# Fitting a minibinder to an Enterococcus PTS EIIB domain

This site on the PTS EIIB type-2 domain-containing protein from Enterococcus poses a problem of mixed chemistry. Exposed leucines and flexible methionines lie beside lysines and asparagines, so a binder must cover a greasy surface while accommodating charged and polar neighbours.

Target sequence: MKKVNILCVCGAGLGTSLMAKMKVDKLLKEVGLKANVEATDAGSVRGQKVDLIVTTEAISKALGEVAGSKMVTVKNFADNAEFRNSVLPILNEFMEAGE

Starting binder, 69 residues: SRARRLIRRALRHYRRQGFSDRVLRRADRFFRRVRREEVGDDDDKFERFVNGMMGYSERDVENTLDDLQ

The predicted pose of the binder on its target:
Amino acid sequence: MKKVNILCVCGAGLGTSLMAKMKVDKLLKEVGLKANVEATDAGSVRGQKVDLIVTTEAISKALGEVAGSKMVTVKNFADNAEFRNSVLPILNEFMEAGE
Amino acid sequence: SRARRLIRRALRHYRRQGFSDRVLRRADRFFRRVRREEVGDDDDKFERFVNGMMGYSERDVENTLDDLQ
Repeated sequence: MKKVNILCVCGAGLGTSLMAKMKVDKLLKEVGLKANVEATDAGSVRGQKVDLIVTTEAISKALGEVAGSKMVTVKNFADNAEFRNSVLPILNEFMEAGE
Repeated sequence: SRARRLIRRALRHYRRQGFSDRVLRRADRFFRRVRREEVGDDDDKFERFVNGMMGYSERDVENTLDDLQ
């Protein structure tokens, strides 16, 4: 099974990218998808090729389209239902497409 | 250590914002766990995380603790 690469980007200097990573890790275990997940800042995104970017609307607008990557936005990463509802469908897509 | 100072600063900030002692104790344990298990010796990364968490309300902090414990 090819490993999926996921970046969590919540904003330059705000640091909630790690919280997002931990929540994605929890969801990955729930669905059984093997993936590499990293928390990073917005300035580092364009230098990395990844399959999925989990971010905020503000950061998404600042980044624009990132070639080859799917992007999902979450308004409040501390809202557990919103986070799950936004992210889980994309993880399931990778599961269904996977090897 | 720098990690301990960062945690104390965040907890003082939360206390000034009116967080209950119960949530402060939970946050302290959570920050220590994140430092130990997710960050290691990367104090700059830990500082960014702690600073980000300081921007959350008590409700959001508690929701995060509930989700990630």

All structures and changes in binding described here are computed predictions, not measurements.

At the start, binder residues Val34, Glu38, Phe49, Tyr56, Thr64 and Leu68 gather around a helical patch formed by target Leu18, Met19 and Met22. Binder Asp60, Asn63 and Asp67 make polar contacts along its rim. Each step is compared with the baseline, the best design up to that point.

## Helices 2 and 3 at the methionine patch

Step 1, F49Y in binder helix 3, is predicted to bind more weakly. Phe49 touches target Leu18, Met19 and Met22, whereas Tyr49 meets Gly15 and Leu18 and loses both methionines. The added hydroxyl probably fits poorly in this nonpolar setting and displaces the ring.

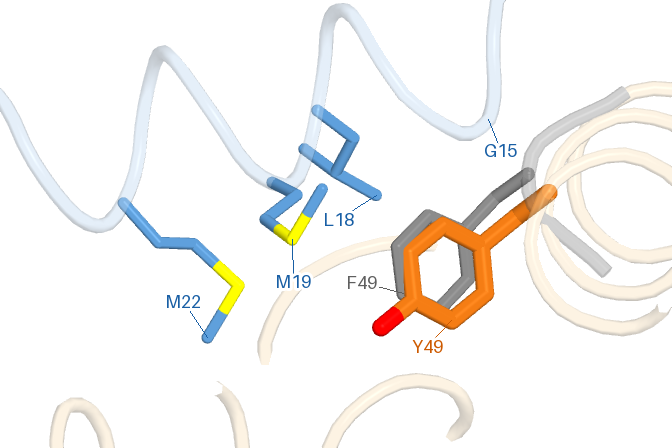
F49Y beside target Gly15, Leu18, Met19 and Met22, with the old side chain gray, the new one orange and target residues blue. Dashes in these pictures mark polar contacts in a single prediction; the discussion ignores those that don't recur across predictions.

Step 2 makes N51L in the same helix and ranks far worse. Binder Asn51 has no stable target contact, yet the variant cannot be placed reliably on the target. The contacts do not explain this loss.

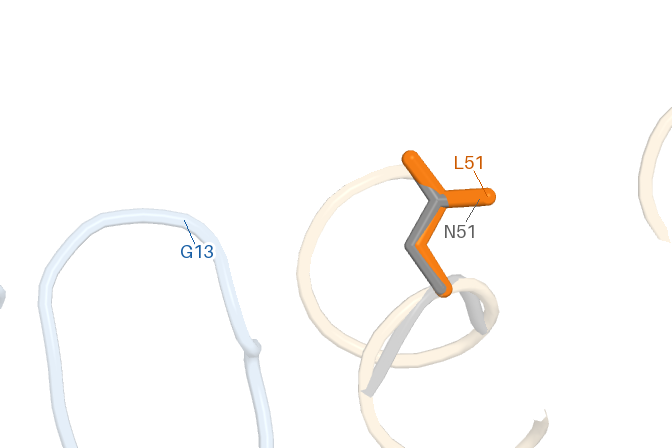
N51L near target Gly13, overlaid on the earlier design's pose.

With F49I, step 3 is expected to reduce affinity sharply, and no dependable binding mode emerges. Isoleucine is hydrophobic but shorter and branched near the backbone, which suggests that the patch needs the reach and flat face of the binder's phenyl ring.

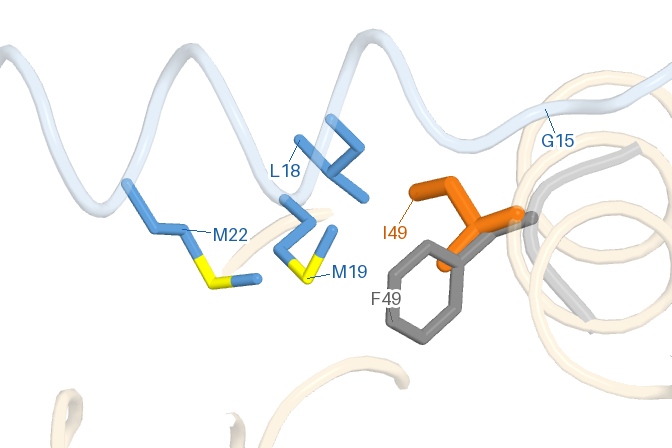
F49I overlaid on the earlier pose, with target Gly15, Leu18, Met19 and Met22.

Step 4, E38K/D43A, is predicted to bind more tightly and becomes the baseline. In binder helix 2, Glu38 touches target Leu18 and Met22 and forms a salt bridge with Lys21, while Lys38 keeps only Met22. Binder position 43, in helix 3, makes no lasting contact before or after. Losing a salt bridge is no obvious route to a gain, and neither mutation can be credited alone.

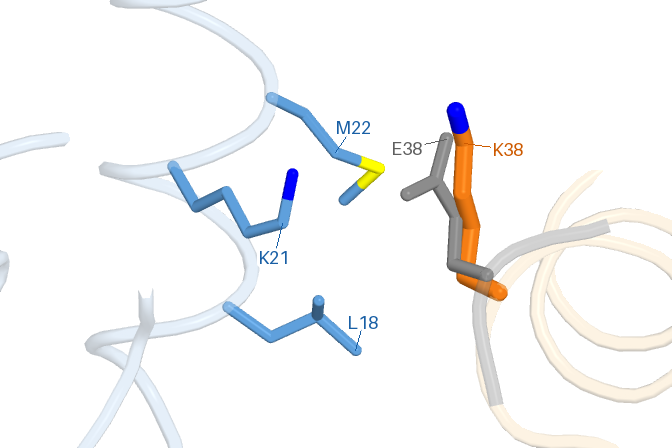
E38K with target Leu18, Lys21 and Met22.

## The patch and its polar rim

In step 5, F49L/D67L ranks far below the new baseline. The binder gives up its ring at 49 along with helix 4's Asp67, which forms salt bridges with target Lys23 and Lys26 and touches Asn80. Leucine cannot replace that charge pairing, but either mutation could account for the now uncertain pose.

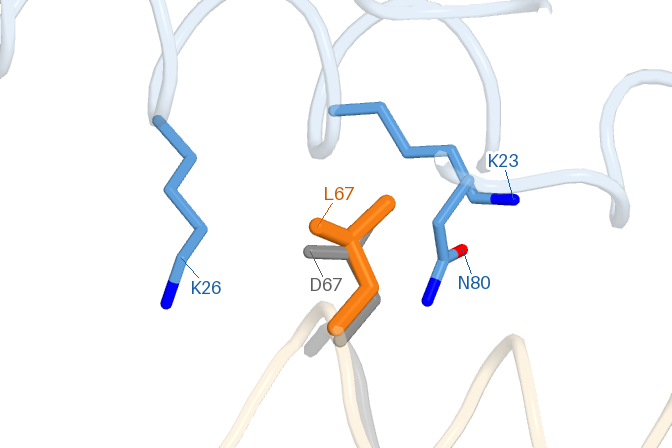
D67L with target Lys23, Lys26 and Asn80.

Step 6 combines F49Y/N63D and is predicted to bind much worse, without a well-defined complex. Binder Asn63, in helix 4, makes a backbone-mediated hydrogen bond with target Asn80 in the baseline. A negative charge there may compound the cost of tyrosine, although N63D is not tested alone.

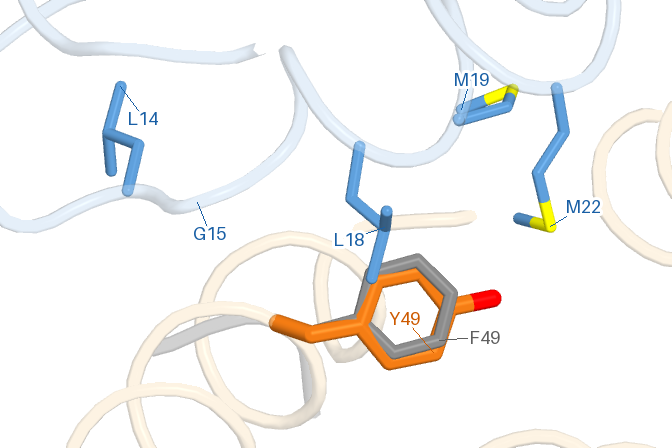
F49Y overlaid on the earlier pose, with target Leu14, Gly15, Leu18, Met19 and Met22.

F49Q, in step 7, is expected to reduce affinity greatly. The binder's placement becomes unreliable, plausibly because a polar amide covers the target's leucine and methionines poorly. Phe49 stays.

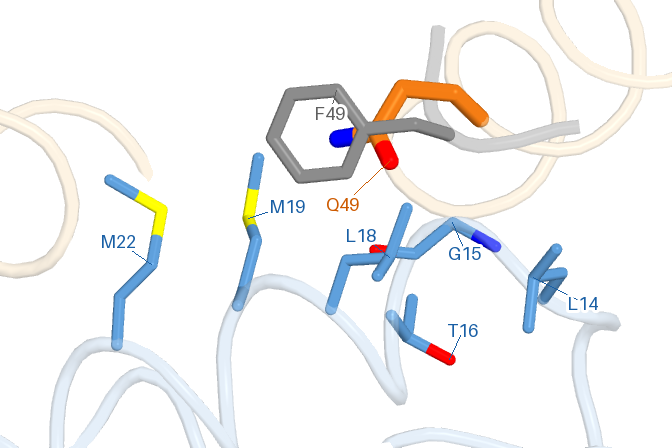
F49Q among target Leu14, Gly15, Thr16, Leu18, Met19 and Met22.

## The edges of the interface

Step 8, V23T/S57N, ranks about level with the baseline and is not kept. Neither binder position, 23 in helix 2 or 57 in a loop, contacts the target steadily in either form. Elsewhere, binder Phe30 replaces Phe49 against target Met22, an apparently even exchange.

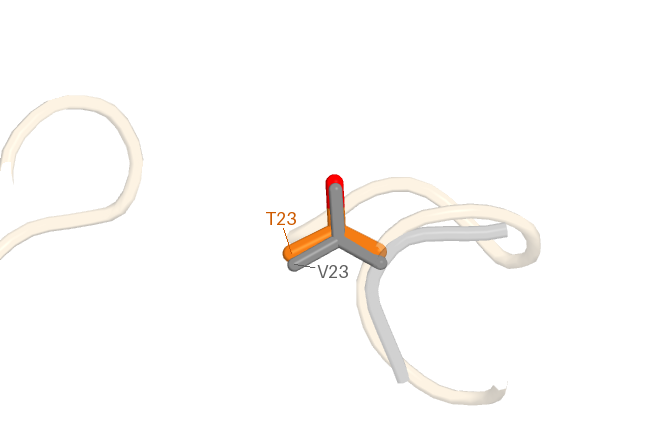
V23T, with no target residue close enough to be drawn.

Step 9 introduces K45R in helix 3, and predicted binding is essentially unchanged. Binder Lys45 has no persistent contact, and Arg45 only grazes target Leu18, Lys21 and Ala39. The charge is conserved and the approach seems too slight to matter, so the baseline stands.

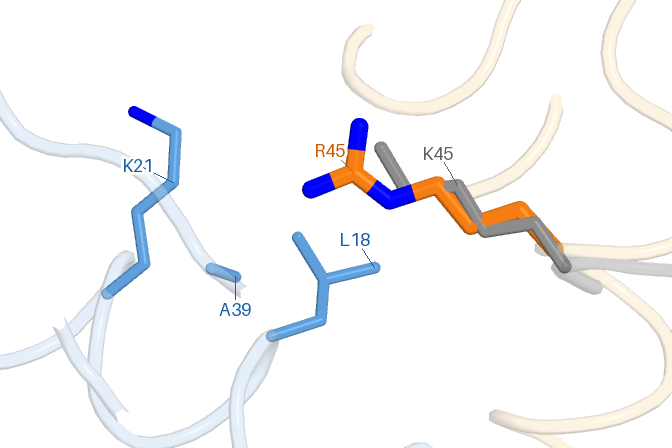
K45R near target Leu18, Lys21 and Ala39.

For step 10, N63F/L68Q in helix 4 is predicted to bind far more weakly, and its orientation is unresolved. Binder Leu68 lies against target Met22 and Lys23, where glutamine would offer less nonpolar surface. Phenylalanine at 63 might crowd the hydrogen bond to target Asn80. The two effects cannot be separated.

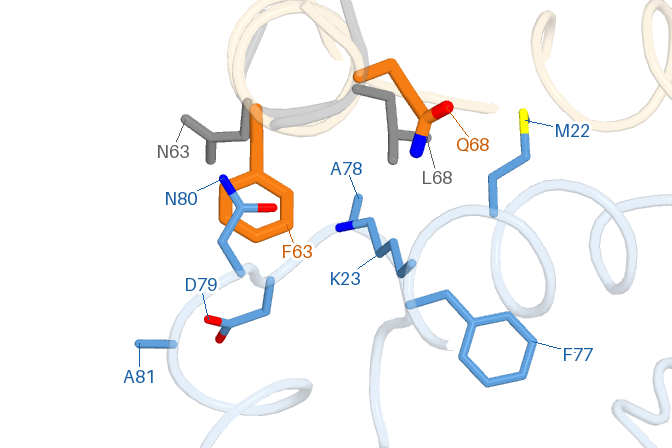
N63F/L68Q overlaid on the earlier pose, with target Met22, Lys23 and Phe77 through Ala81.

G55R, in step 11, leaves expected affinity about the same and is set aside. Gly55 in binder helix 3 has no regular partner, while Arg55 reaches target Leu14. This peripheral contact may only just repay the cost of restraining a long side chain.

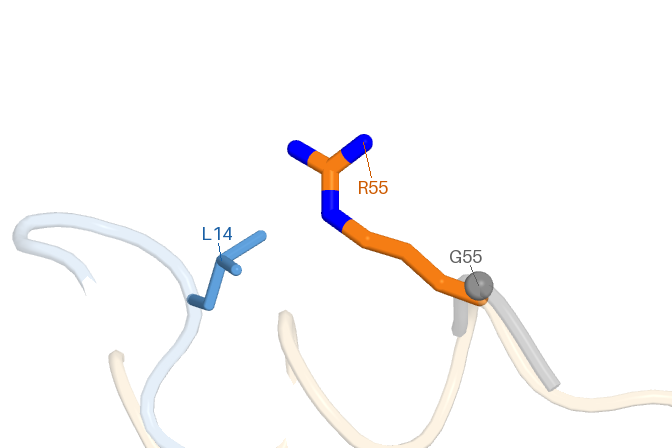
G55R with target Leu14.

Step 12, D60K in helix 4, ranks far worse. Binder Asp60 hydrogen-bonds to Asn76 and rests against Ala78 in a target loop. Lysine is longer, oppositely charged and unable to accept a hydrogen bond with its side chain, any of which could explain why the variant finds no convincing pose.

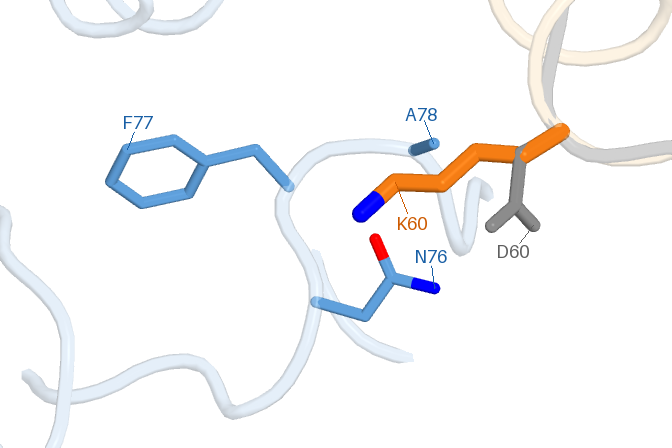
D60K overlaid on the earlier pose, with target Asn76, Phe77 and Ala78.

## Helix 2 beside target Met22

In step 13, K38L is predicted to bind much more weakly. Binder Leu38 touches target Met22 just as Lys38 does. Binder Phe30 also gains Met22, while Asp67 loses its packing against target Lys23. These small shifts do not clearly explain so large a drop, though position 38 may need a polar tip that is comfortable in water.

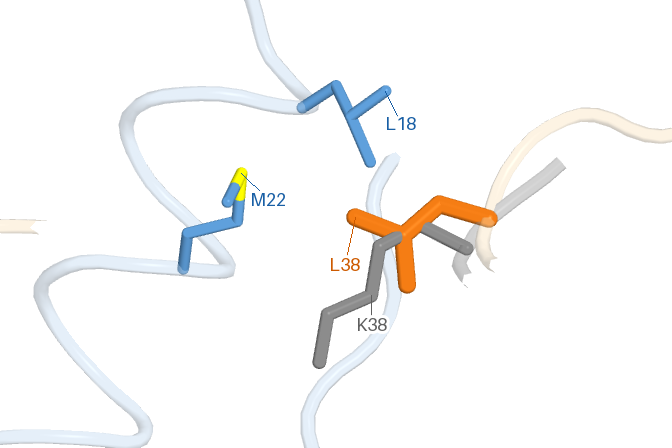
K38L with target Leu18 and Met22.

Step 14, R22D/K38Q, ranks about the same as the baseline, which is retained. Binder position 22 in helix 2 forms no steady contact either way, and Gln38 touches target Leu18 as well as Met22. Unless the two mutations offset each other, position 38 seems to accept a neutral polar residue in place of a positive one.

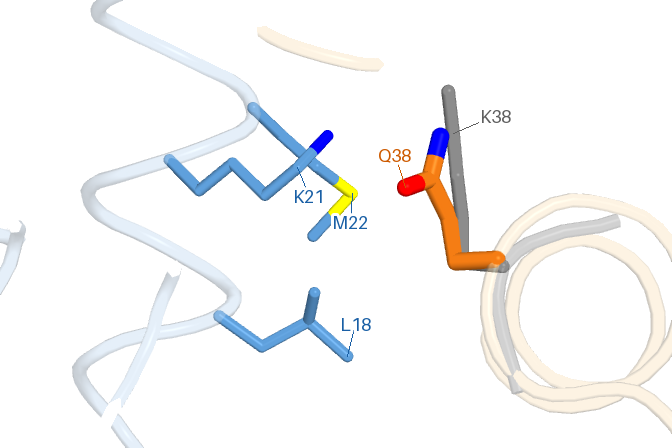
K38Q with target Leu18, Lys21 and Met22.

## Between target Met19 and Ala78

Step 15, T64I in helix 4, is expected to enhance affinity and becomes the baseline. Binder Thr64 touches only target Met19, whereas Ile64 spans Met19 and Ala78. Isoleucine keeps threonine's branching but replaces the hydroxyl with a larger hydrocarbon group, probably filling this nonpolar space better. Binder Phe30 also takes over target Met22 from Phe49, and binder Asp67 loses its packing with target Lys23 while keeping the salt bridge.

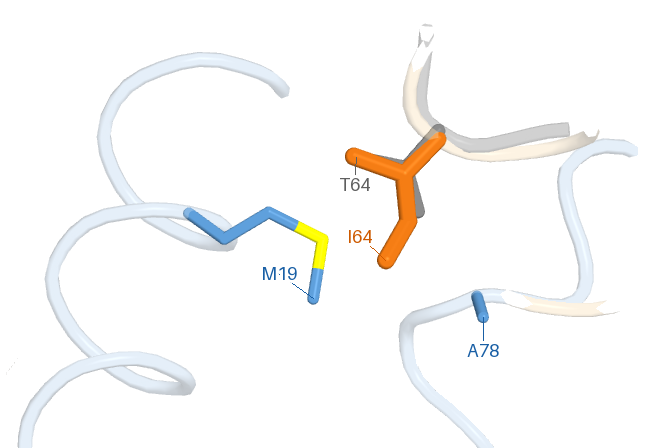
T64I with target Met19 and Ala78.

Step 16 makes Y56Q/I64K and is predicted to bind far worse, with no reliable placement. The binder's loop residue Tyr56 covers target Thr16, Met19 and Ala78, sharing the latter two with Ile64. Removing the ring and introducing a charge probably disrupts this cluster, though the share of each mutation is unknown.

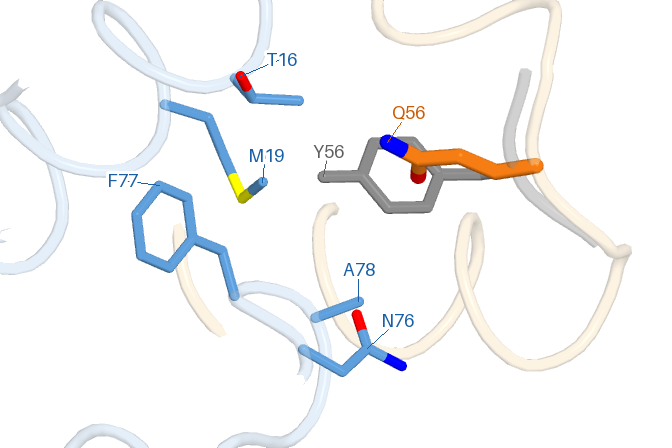
Y56Q overlaid on the earlier pose, with target Thr16, Met19, Asn76, Phe77 and Ala78.

## The interface as a whole

The best design carries E38K/D43A/T64I. It ranks far better than the start, and its interface is predicted with confidence.

Final sequence: SRARRLIRRALRHYRRQGFSDRVLRRADRFFRRVRREKVGDDADKFERFVNGMMGYSERDVENILDDLQ

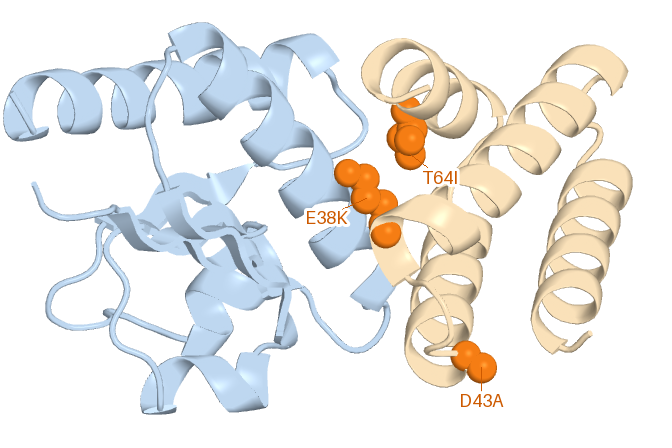
The final complex, with the target pale blue, the binder pale orange and side chains that differ from the start as orange spheres.

The predictions favor closely fitted nonpolar cover for the target's central patch. Binder Phe49 sits on target Leu18, and binder Tyr56 and Ile64 share target Met19 and Ala78. Target Met22 is surrounded by binder Phe30, Val34, Lys38 and Leu68. Phenylalanine is preferred over every alternative tried at 49, and isoleucine over threonine at 64. Position 38 appears to suit a long side chain with a polar end, either lysine or possibly glutamine.

At the rim, the favored design pairs binder Asp60 with target Asn76, Asn63 with target Asn80, and Asp67 with target Lys23 and Lys26. The backbone of binder Arg48 also hydrogen-bonds to that of target Gly15.

The predictions argue against replacing binder Phe49, putting lysine at 60, or putting leucine at 38 or 51. Keeping binder Tyr56, Asn63, Asp67 and Leu68 is prudent, although that evidence comes only from paired mutations. Extra peripheral contacts from arginine at 45 or 55 bring no clear predicted benefit.